Student: The target is a bacterial transcriptional regulator of the PadR family: MLHGYRSRKDMPEPKGKKARPEQGKRERYMQPSILLGLYPKPSYGYELIQNIQRFGFVEGQAPPGMIYRHLHQLEGDGLVSSEWDTGAGPAKRMYRLTEEGRQMLALWVEYMERQARNLSAFVEQYRSTRAAGSAEPS

The starting binder is an antibody Fv: VH: QVQLQESGAGLVKPSETLSLTCGVAGGPINIYIWSWIRQPPGKGLEWIGEILGESVTNYNPSLKSRVTISVDTSKSQFSLKLSSVTAADTAVYYCARSDIESPPPDAFVYWGQGTLVTVSS VL: DIQMTQSPSILSASVGDRVTITCRASQSVGDWLAWYQQKPGKAPTLVIYDATSLHSGVPSRFSGTESGTEFTLTISSLQPDDFATYYCQQYQSENYTFGQGTKLEIK

The predicted pose of the binder on its target:
């Protein structure tokens, strides 16, 4: 059985700079998208920003600058770490999840699973009601 | 050395499409944010939009319906198209680069020299 | 959109003066703010990034401060090369916006 019931209010807020009020809906899943993008392997910032565009959980295209600022906030919160890679070409930052970042991602997934079940239940209720009210022999 | 140079027609007729290209040198094109910024004569600066890689774009909401920014990696160029222009689109147009990784992030460190585009019949 | 309001619009000063230019954001931008210098007929050049960080090669007489939504650019001892128009720019939001500019001119 899952520990306690979690709501959106229970999800951690990034420390430091807050997201802009008018873009809260578009940024809603920015944190879990970044964490999931780093989950398989460490990434450079420019690769991460491009790769997370394919996740279906974020609303609309997210601007590169917005993604980078969330990434910086997550690093300040200890969920992500980075180090400079000064190999071939221009210096680049390699980002990776910390242990705290992995734990936070798991909490996000648990929250999102709950939301998915709630949404499914709502849709099932509508369909059951509609089917009962519109079932007609033809 | 990082170098940016705008090119394109300096005169565009109303209702037509303004088209500019920025040639870039001094590094791989796909790891930086490339922007267009404009300045009407004697007035302030207005950010038009940006691109990272070939497909991650962000546009000024007031211009978004008319703006396309794209990259041609084979030519080390990125471009601006602004459709349905009016006299209000007369400005000096700058291309610029932001670094996403190094300080200063997102600030416009490198600018082209600017090119005046006049919208007139 | 976040509006950036600069004051004063025009500032007259003499070489050697301490001058301060103010920029106010209509809402929080954290420290995601830059200052640019622009001379006539030239592209802007970066002076300050992240509200208080001096860009490489900029003289140490330039400094930036942040207090809530109010930002300042200060030149501690004005030099002839500093007469220009100065713009603040926020990059917190997805629509990067500039202040209207402050023209710093010789008295």
């Amino acid at each position: 059985m899952l520990h306690g019931y979690r709501s959106r209010k229970d999800m951690p807020e990034p420390k430091g700079k807050k997201a802009r009020p008018e873009q809260g809906k578009r940024e809603r899943y920015m944190q879990p998208s970044i964490l999931l993008g780093l989950y398989p392997k460490p990434s450079y910032g420019y690769e991460l920003i491009q790769n997370i565009q394919r996740f279906g959980f974020v609303e609309g295209q997210a601007p590169p600058g917005m993604i980078y600022r969330h990434l910086h906030q997550l690093e300040g919160d200890g969920l992500v770490s980075s180090e400079w890679d000064t190999g071939a070409g221009p210096a680049k930052r390699m980002y990776r999840l910390t242990e705290e970042g992995r734990q936070m991602l798991a909490l996000w997934v648990e929250y999102m699973e709950r939301q998915a079940r709630n949404l499914s239940a709502f849709v099932e209720q509508y369909r059951s009601t509609r089917a009962a009210g519109s079932a007609e022999p033809s | 050395q990082v170098q940016l140079q705008e090119s394109g027609a300096g005169l565009v007729k109303p209702s037509e499409t303004l088209s500019l290209t920025c040639g870039v040198a001094g590094g791989p094109i796909n790891i930086y944010i490339w922007s267009w910024i404009r300045q009407p004569p004697g007035k302030g600066l207005e950010w038009i939009g940006e691109i990272l890689g070939e497909s991650v774009t962000n546009y000024n909401p007031s211009l978004k319906s008319r703006v396309t920014i794209s990259v041609d990696t084979s030519k080390s160029q990125f471009s601006l198209k602004l459709s349905s222009v009016t006299a209000a689109d007369t400005a000096v147009y700058y291309c610029a680069r932001s670094d996403i990784e190094s300080p200063p992030p997102d600030a416009f460190v490198y600018w082209g020299q600017g090119t005046l585009v006049t919208v007139s019949s | 959109d976040i509006q950036m309001t600069q004051s004063p619009s025009i500032l007259s000063a003499s070489v050697g003066d301490r001058v301060t230019i103010t920029c106010r954001a209509s809402q929080s931008v954290g420290d995601w703010l830059a200052w640019y210098q622009q001379k006539p007929g030239k592209a802007p050049t970066l002076v300050i990034y992240d509200a208080t960080s001096l860009h490489s090669g900029v003289p140490s007489r330039f400094s930036g401060t942040e207090s809530g939504t109010e930002f300042t650019l200060t030149i501690s001892s004005l030099q002839p090369d500093d007469f220009a128009t100065y713009y603040c720019q926020q990059y917190q939001s997805e629509n990067y916006t500039f202040g209207q500019g402050t023209k710093l001119e010789i008295k």

What does the site look like?

Tutor: It spans helical target residues such as Tyr46, Ile49, Pro64, Tyr68 and Arg69, strands bearing Trp84, Lys92, Arg93 and Tyr95, and nearby loops. Binder residues carry a VH or VL label, while unlabelled residues are the target's. Numbering runs sequentially along each chain rather than by an antibody scheme. All structures and shifts in binding here are computed, not measured.

Student: What does VL Tyr91Phe do?

Tutor: VL Tyr91, in CDR-L3, hydrogen-bonds to Arg69 through its backbone. The change is predicted to be harmless but no improvement, so the starting design remains our baseline, the best so far. Phenylalanine keeps that bond, which probably explains why the hydroxyl is dispensable.

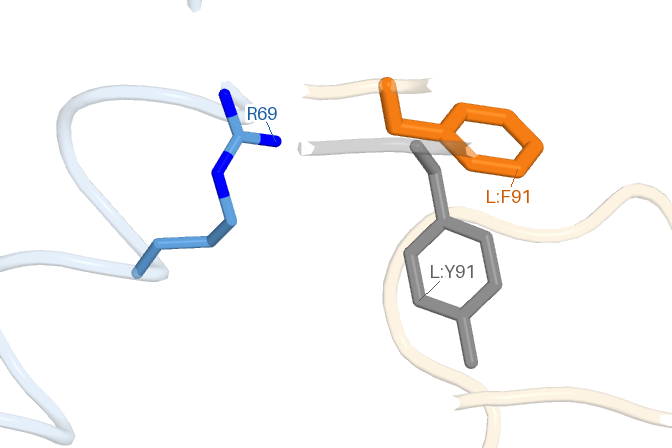
VL Tyr91Phe beside Arg69, with the old side chain gray, the new one orange and target residues blue. Only one of the repeated predictions is pictured each time, with dashes for its possible hydrogen bonds; only those that persist from model to model count as bonds in the text.

Student: And VL Tyr96Lys, in the same loop?

Tutor: The tyrosine only grazes Gly65. Predicted binding is about the same, and the baseline stays. Lysine finds no lasting partner, so this position seems to contribute little.

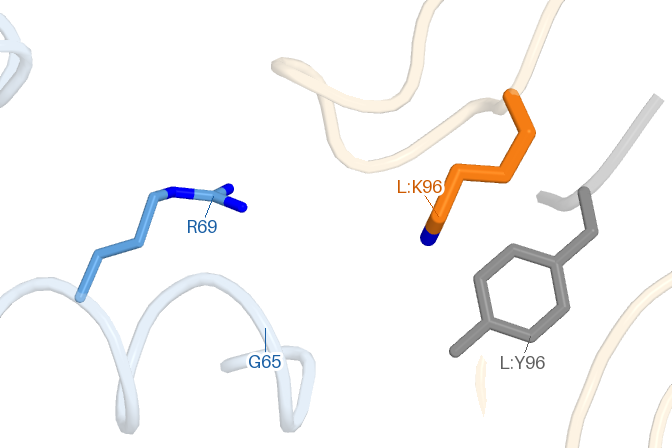
VL Tyr96Lys with Gly65 and Arg69.

Student: What about VH Glu101Asp?

Tutor: This CDR-H3 glutamate hydrogen-bonds to Tyr95 and to the backbone of Gly45 and Tyr46. Shortening it is predicted to be helpful, and the candidate becomes the baseline. Aspartate keeps the bonds to Gly45 and Tyr46, nestles against Tyr44, Gly45 and Lys92, and pairs its backbone with that of Arg93. Nearby, VH Asp99 gains a salt bridge to Lys92, though CDR-H1 lets go of Pro90. The shorter acid may let the loop sit closer.

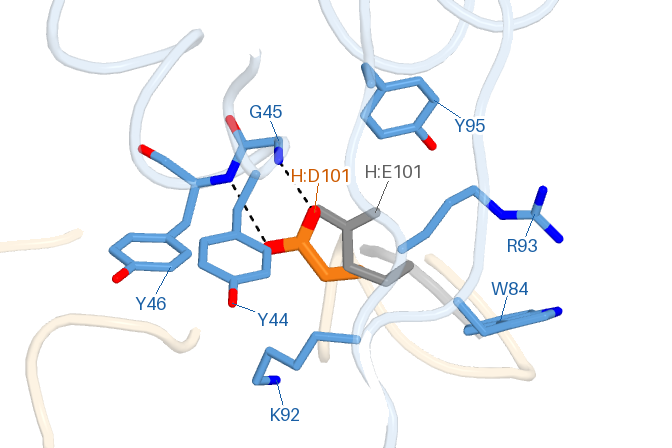
VH Glu101Asp among Tyr44, Gly45, Tyr46, Lys92 and Arg93.

Student: How does VH Asp101Tyr compare?

Tutor: It replaces the aspartate holding the backbone of Gly45 and Tyr46. The predicted loss is large. No reliable binding arrangement emerges, so I can only infer that a bulky, neutral ring suits this spot poorly.

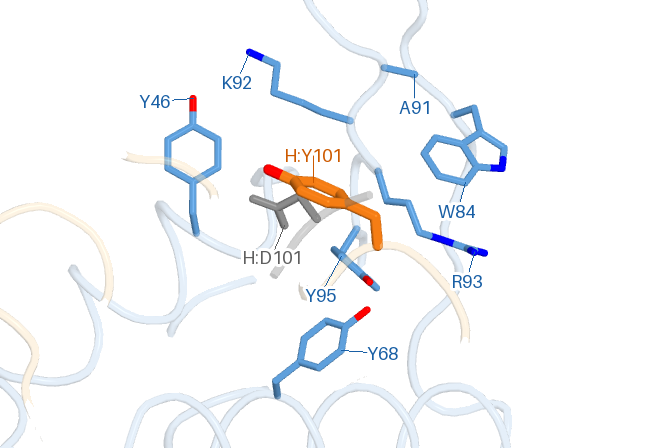
VH Asp101Tyr with Tyr46, Tyr68, Trp84 and Arg93.

Student: And VH Asp101Thr?

Tutor: The same aspartate contacts are at stake, and this change is predicted to be harmful, though less so. Threonine merely brushes Tyr68, Trp84 and Arg93, and the bridge from VH Asp99 to Lys92 disappears. New contacts elsewhere, including a salt bridge from VL Asp31 to Arg20, apparently cannot compensate. Small size alone seems insufficient.

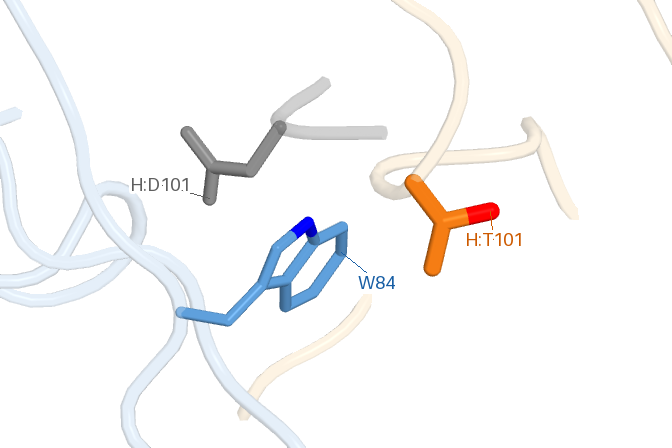
VH Asp101Thr near Trp84, with the old binder overlaid on the new pose.

Student: What happens with VH Ile31Tyr + VH Leu52Ala + VL Asp31Trp?

Tutor: VH Ile31 rests against Tyr46 and Lys92, and VH Leu52 against Tyr46, Ile49, Gln50 and Pro64, while VL Asp31 has no stable contact. The set brings a large predicted loss, and the complex cannot be modelled with confidence. Trimming the leucine plausibly uncovers a hydrophobic patch, but any of the three could be responsible.

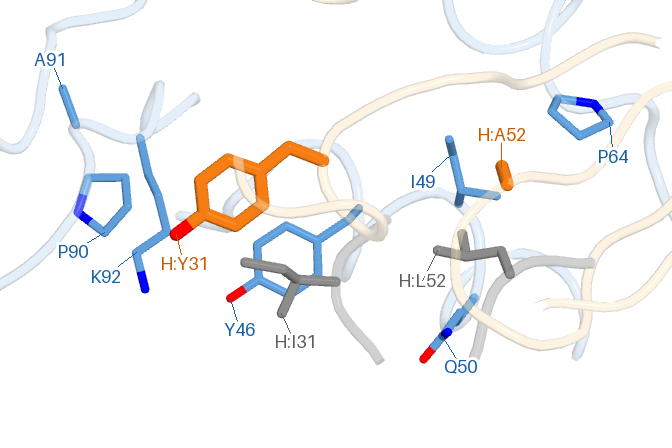
VH Leu52Ala and VH Ile31Tyr with Tyr46, Ile49, Pro64 and Lys92.

Student: What of VH Thr57Ser + VH Pro105Leu + VL Asp31Trp?

Tutor: VH Thr57 lightly touches Gln61, VH Pro105 lies against Tyr68, and VL Asp31 has no regular partner. This is predicted to be very harmful, leaving the binder's placement uncertain. Proline may help shape CDR-H3, although the VL tryptophan, shared with the previous candidate, is also a suspect.

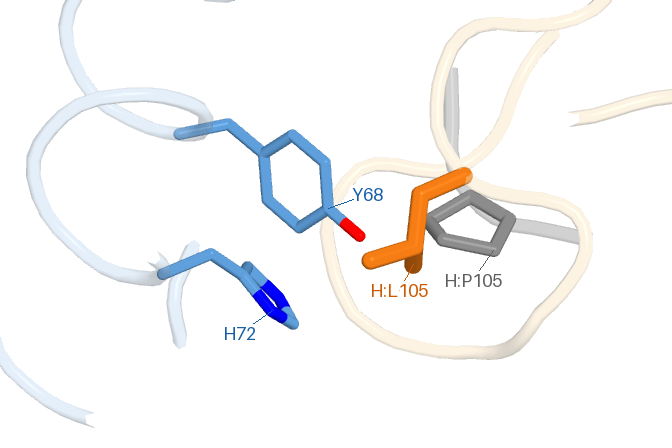
VH Pro105Leu near Tyr68 and His72, with the variant overlaid on the earlier design's pose.

Student: And VH Ser55Leu + VH Ser102Asp + VL Ser28Phe?

Tutor: VH Ser55 skims Gln61, VH Ser102 hydrogen-bonds to the backbone of Ala91, and VL Ser28 holds nothing consistently. The result is a predicted gain, and all three enter the baseline. VH Asp102 lies against Trp84, while neither new hydrophobic residue settles on the target. VH Asp101 shifts toward Tyr68, Trp84 and Arg93, giving up its Tyr44 contact and Gly45 bond, and VH Asp99 loses its salt bridge. A resettled CDR-H3 may explain the gain, but no single change can claim it.

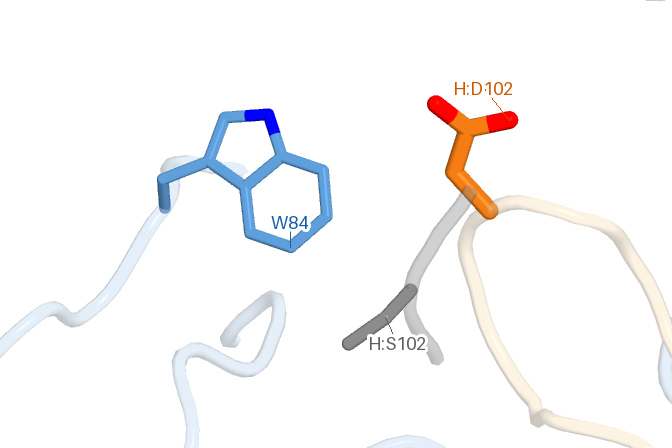
VH Ser102Asp beside Trp84, with the old binder overlaid on the new pose.

Student: How does VH Asp101Glu + VL Gly30Lys + VL Trp32Gln fare?

Tutor: VH Asp101 now engages Tyr68, Trp84, Arg93 and Tyr95. In CDR-L1, VL Gly30 has no steady partner and VL Trp32 leans on Arg69. The combination is predicted to be harmful. Glutamate forms a salt bridge with Arg93 and glutamine still meets Arg69, but VH Asp102 leaves Trp84 and VL Ser93 loses a backbone bond to Arg69. The longer acid may displace its loop, or glutamine may be a poor substitute for a broad ring.

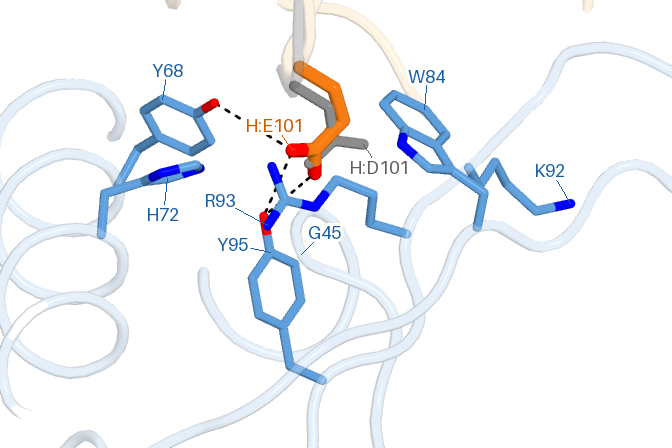
VH Asp101Glu among Tyr68, Trp84, Arg93 and Tyr95.

Student: What about VH Leu52Met + VH Pro104Trp + VL Asp50Glu?

Tutor: VH Leu52 covers the patch around Ile49 and Pro64, VH Pro104 touches Tyr68, and VL Asp50 lacks a persistent contact. A large predicted loss follows. Without a trustworthy structure, contacts cannot explain it, though tryptophan in place of proline could distort CDR-H3.

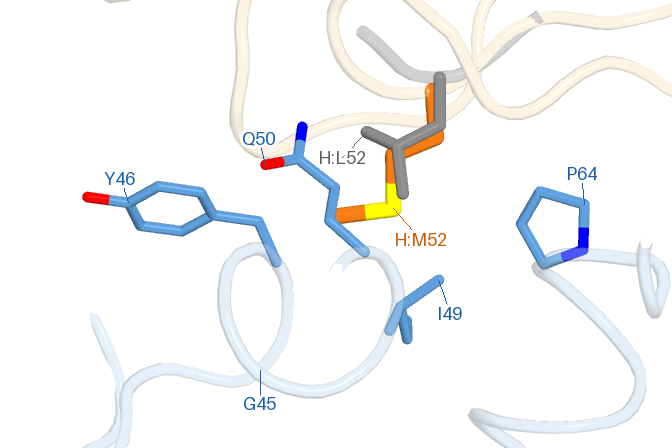
VH Leu52Met with Tyr46, Ile49, Gln50 and Pro64.

Student: And VH Asp101Trp alone?

Tutor: The aspartate sits against Trp84 and hydrogen-bonds with Tyr68, Arg93 and Tyr95. Replacing it is predicted to be very harmful, and no dependable pose results. As with tyrosine, the likely trouble is too much bulk and no charge.

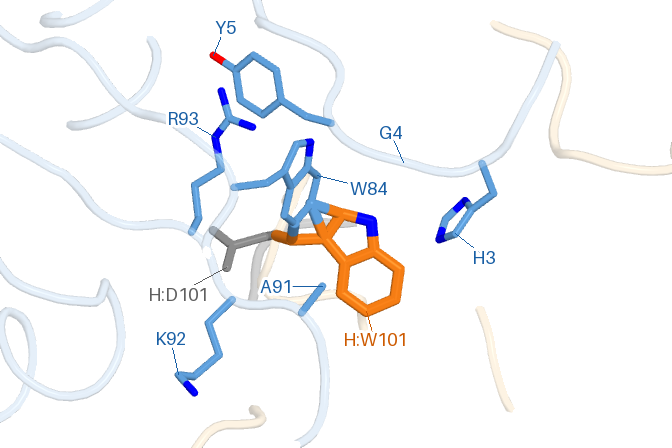
VH Asp101Trp with Trp84, Ala91, Lys92 and Arg93.

Student: What does VL Trp32Tyr + VL Gln92Trp + VL Glu94Asp do?

Tutor: VL Trp32 rests on Arg69, which VL Gln92 just reaches. VL Glu94 forms a salt bridge with Arg26, touches Pro63 and Met66, and lies near the like-charged Glu27. Together the changes give a predicted loss. Tyrosine keeps the Arg69 contact, and the new tryptophan meets Pro21 and bonds to Arg69 through its backbone. Aspartate retains Arg26 and Pro63 but drops Met66, and VL Ser93 loses its Arg69 bond. These mixed effects point to no clear culprit.

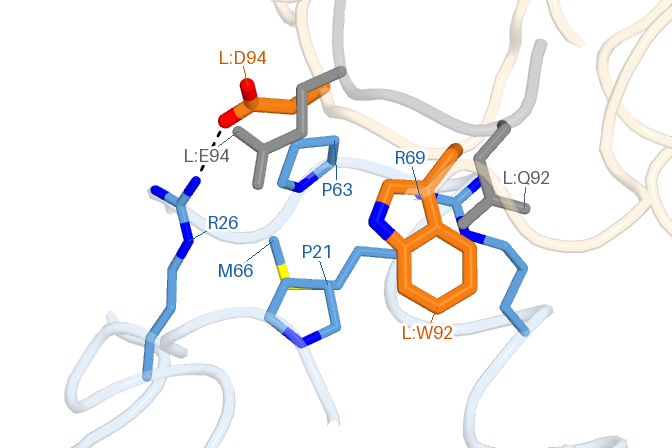
VL Glu94Asp and VL Gln92Trp with Pro21, Arg26, Pro63, Met66 and Arg69.

Student: How about VH Asp106Leu?

Tutor: This CDR-H3 aspartate makes a salt bridge with Arg69. The change is predicted to be helpful and joins the baseline. Leucine fits against Gly65 and Tyr68, although VH Asp101 loses two hydrogen bonds and VH Pro104 leaves Tyr68. Burying a charge means stripping away its water, so nonpolar packing on this helix may be worth more than the salt bridge.

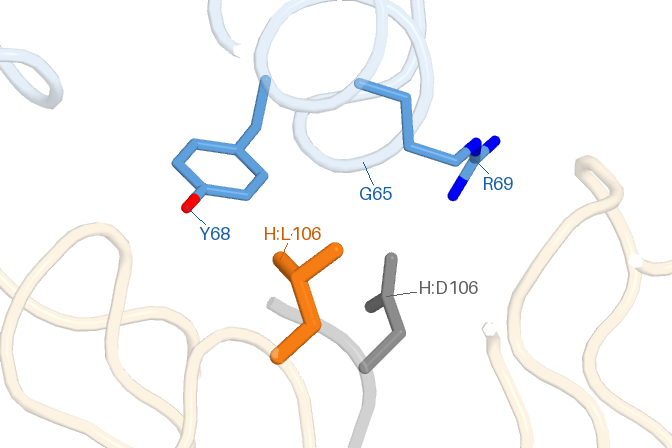
VH Asp106Leu with Gly65, Tyr68 and Arg69.

Student: What happens with VH Leu55Ser?

Tutor: The leucine, in CDR-H2, has no lasting hold on the target. Restoring serine is predicted to be harmless, with no real gain, so the baseline keeps leucine. Serine's backbone hydrogen-bonds to Gln61, apparently adding little.

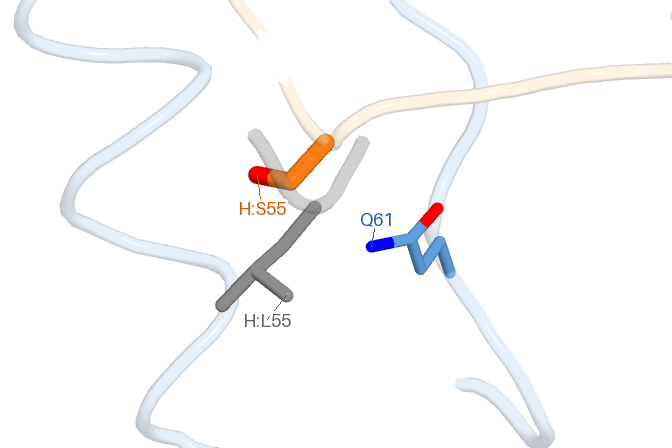
VH Leu55Ser beside Gln61.

Student: And VH Glu50Leu + VH Ile100Leu + VH Pro105Trp?

Tutor: VH Glu50 grazes Pro63 and Pro64, VH Ile100 sits among Gly45, Tyr46, Ile49 and Tyr68, and VH Pro105 meets Tyr68. The predicted loss is large. Yet VH Leu50 rests on Pro64 and the other two keep their partners, with VH Leu100 adding a backbone bond to Tyr68. The contacts do not explain this result.

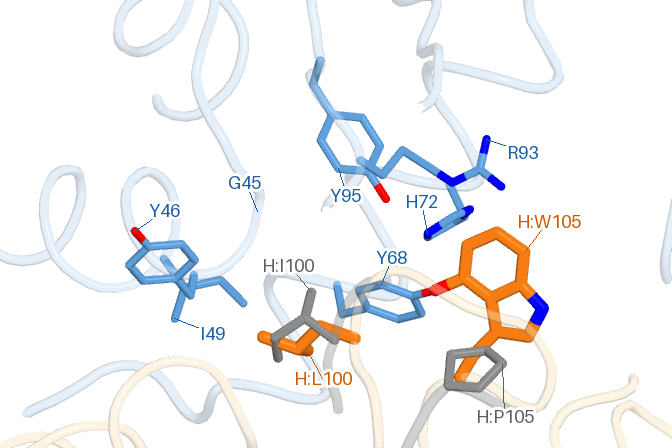
VH Ile100Leu and VH Pro105Trp with Gly45, Tyr46, Ile49 and Tyr68.

Student: What does VH Glu50Leu do by itself?

Tutor: It replaces that glutamate at the edge of Pro63 and Pro64, and is predicted to be harmful, though less than the triple. Leucine contacts Pro64, while VL Glu94 loses Met66, so the glutamate may help position neighbouring loops. The comparison suggests that one or both CDR-H3 changes add to the triple's loss.

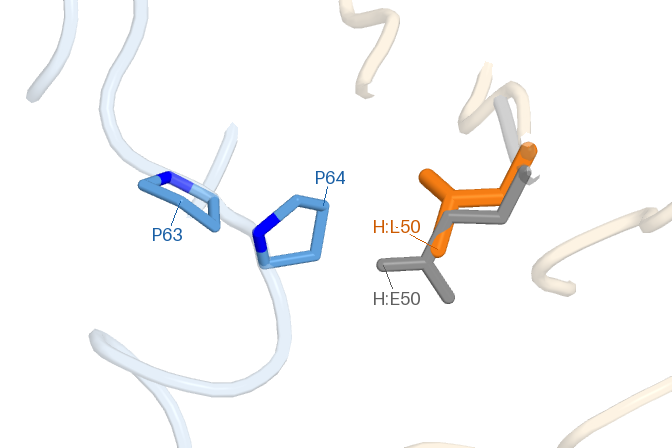
VH Glu50Leu beside Pro63 and Pro64.

Student: What about VH Leu55Ser + VH Val56Ile + VL Glu94Asp?

Tutor: VH Leu55 has no firm contact, and VH Val56 touches Gln50, Gln53 and Pro64. VL Glu94 pairs with Arg26 and lies against Pro63 and Met66. This candidate brings a predicted gain and becomes the baseline. Serine's backbone bonds to Gln61, and isoleucine additionally reaches Ile49, though VH Leu52 loses Tyr46 and Gln50. Aspartate switches the salt bridge to Arg69 and hydrogen-bonds to the backbone of Met66.

Since serine alone is neutral, the other two are likelier contributors, but neither is isolated. VL Glu94Asp also appears in a losing candidate, so context may matter: here VH Asp106 no longer claims Arg69.

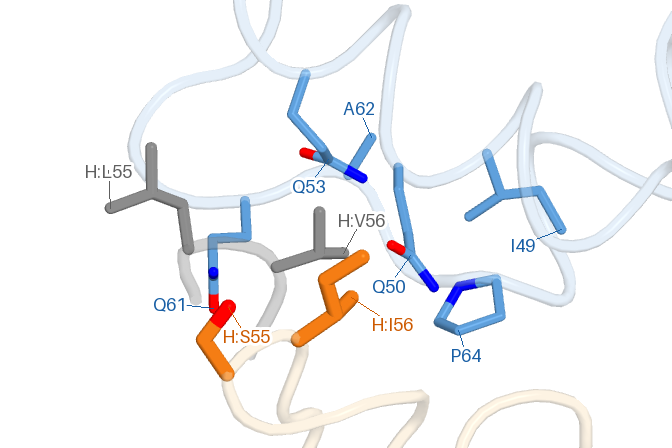
VH Val56Ile and VH Leu55Ser with Ile49, Gln50, Gln53, Gln61 and Pro64.

Student: Which design ranks highest overall?

Tutor: That one, with a confidently modelled interface and a large predicted gain over the start. It carries VH Val56Ile + VH Glu101Asp + VH Ser102Asp + VH Asp106Leu + VL Ser28Phe + VL Glu94Asp.

Its sequence is: VH: QVQLQESGAGLVKPSETLSLTCGVAGGPINIYIWSWIRQPPGKGLEWIGEILGESITNYNPSLKSRVTISVDTSKSQFSLKLSSVTAADTAVYYCARSDIDDPPPLAFVYWGQGTLVTVSS VL: DIQMTQSPSILSASVGDRVTITCRASQFVGDWLAWYQQKPGKAPTLVIYDATSLHSGVPSRFSGTESGTEFTLTISSLQPDDFATYYCQQYQSDNYTFGQGTKLEIK

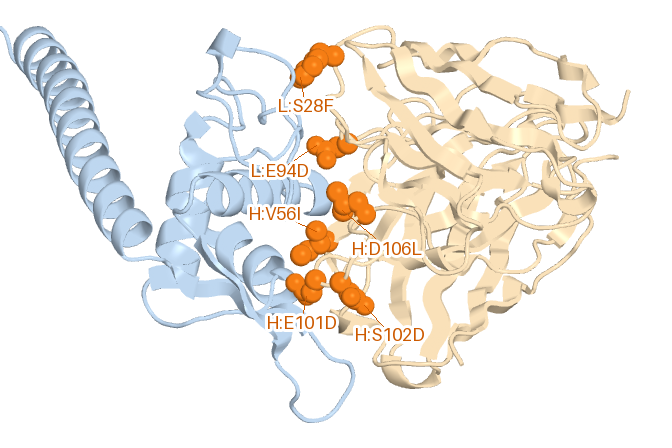
The final complex, with the target pale blue, the binder pale orange and side chains differing from the start as orange spheres.

Student: So what does this target want from a binder?

Tutor: The predictions favor a short acid at VH position 101, bonding to the backbone of Gly45 and Tyr46, and a nonpolar leucine at VH 106, against Gly65 and Tyr68. Single changes support both.

The rest relies on combined changes and modelled contacts. Aliphatic VH Leu52, VH Ile56 and VH Ile100 surround Ile49, VH Pro105 meets Tyr68, and VH Asp102 meets Trp84. Arg69 takes an aromatic ring from VL Trp32 and an acid from VL Asp94. In the final model, VL Asp31 and VL Asp50 also pair with Lys18, and VL Phe28 touches Ala19.

The predictions argue against aromatics or threonine at VH 101, leucine at VH 50 and, less certainly, shrinking VH Leu52 or swapping CDR-H3 prolines for bulky residues. They tolerate the substitutions seen at VH 55, VL 91 and VL 96.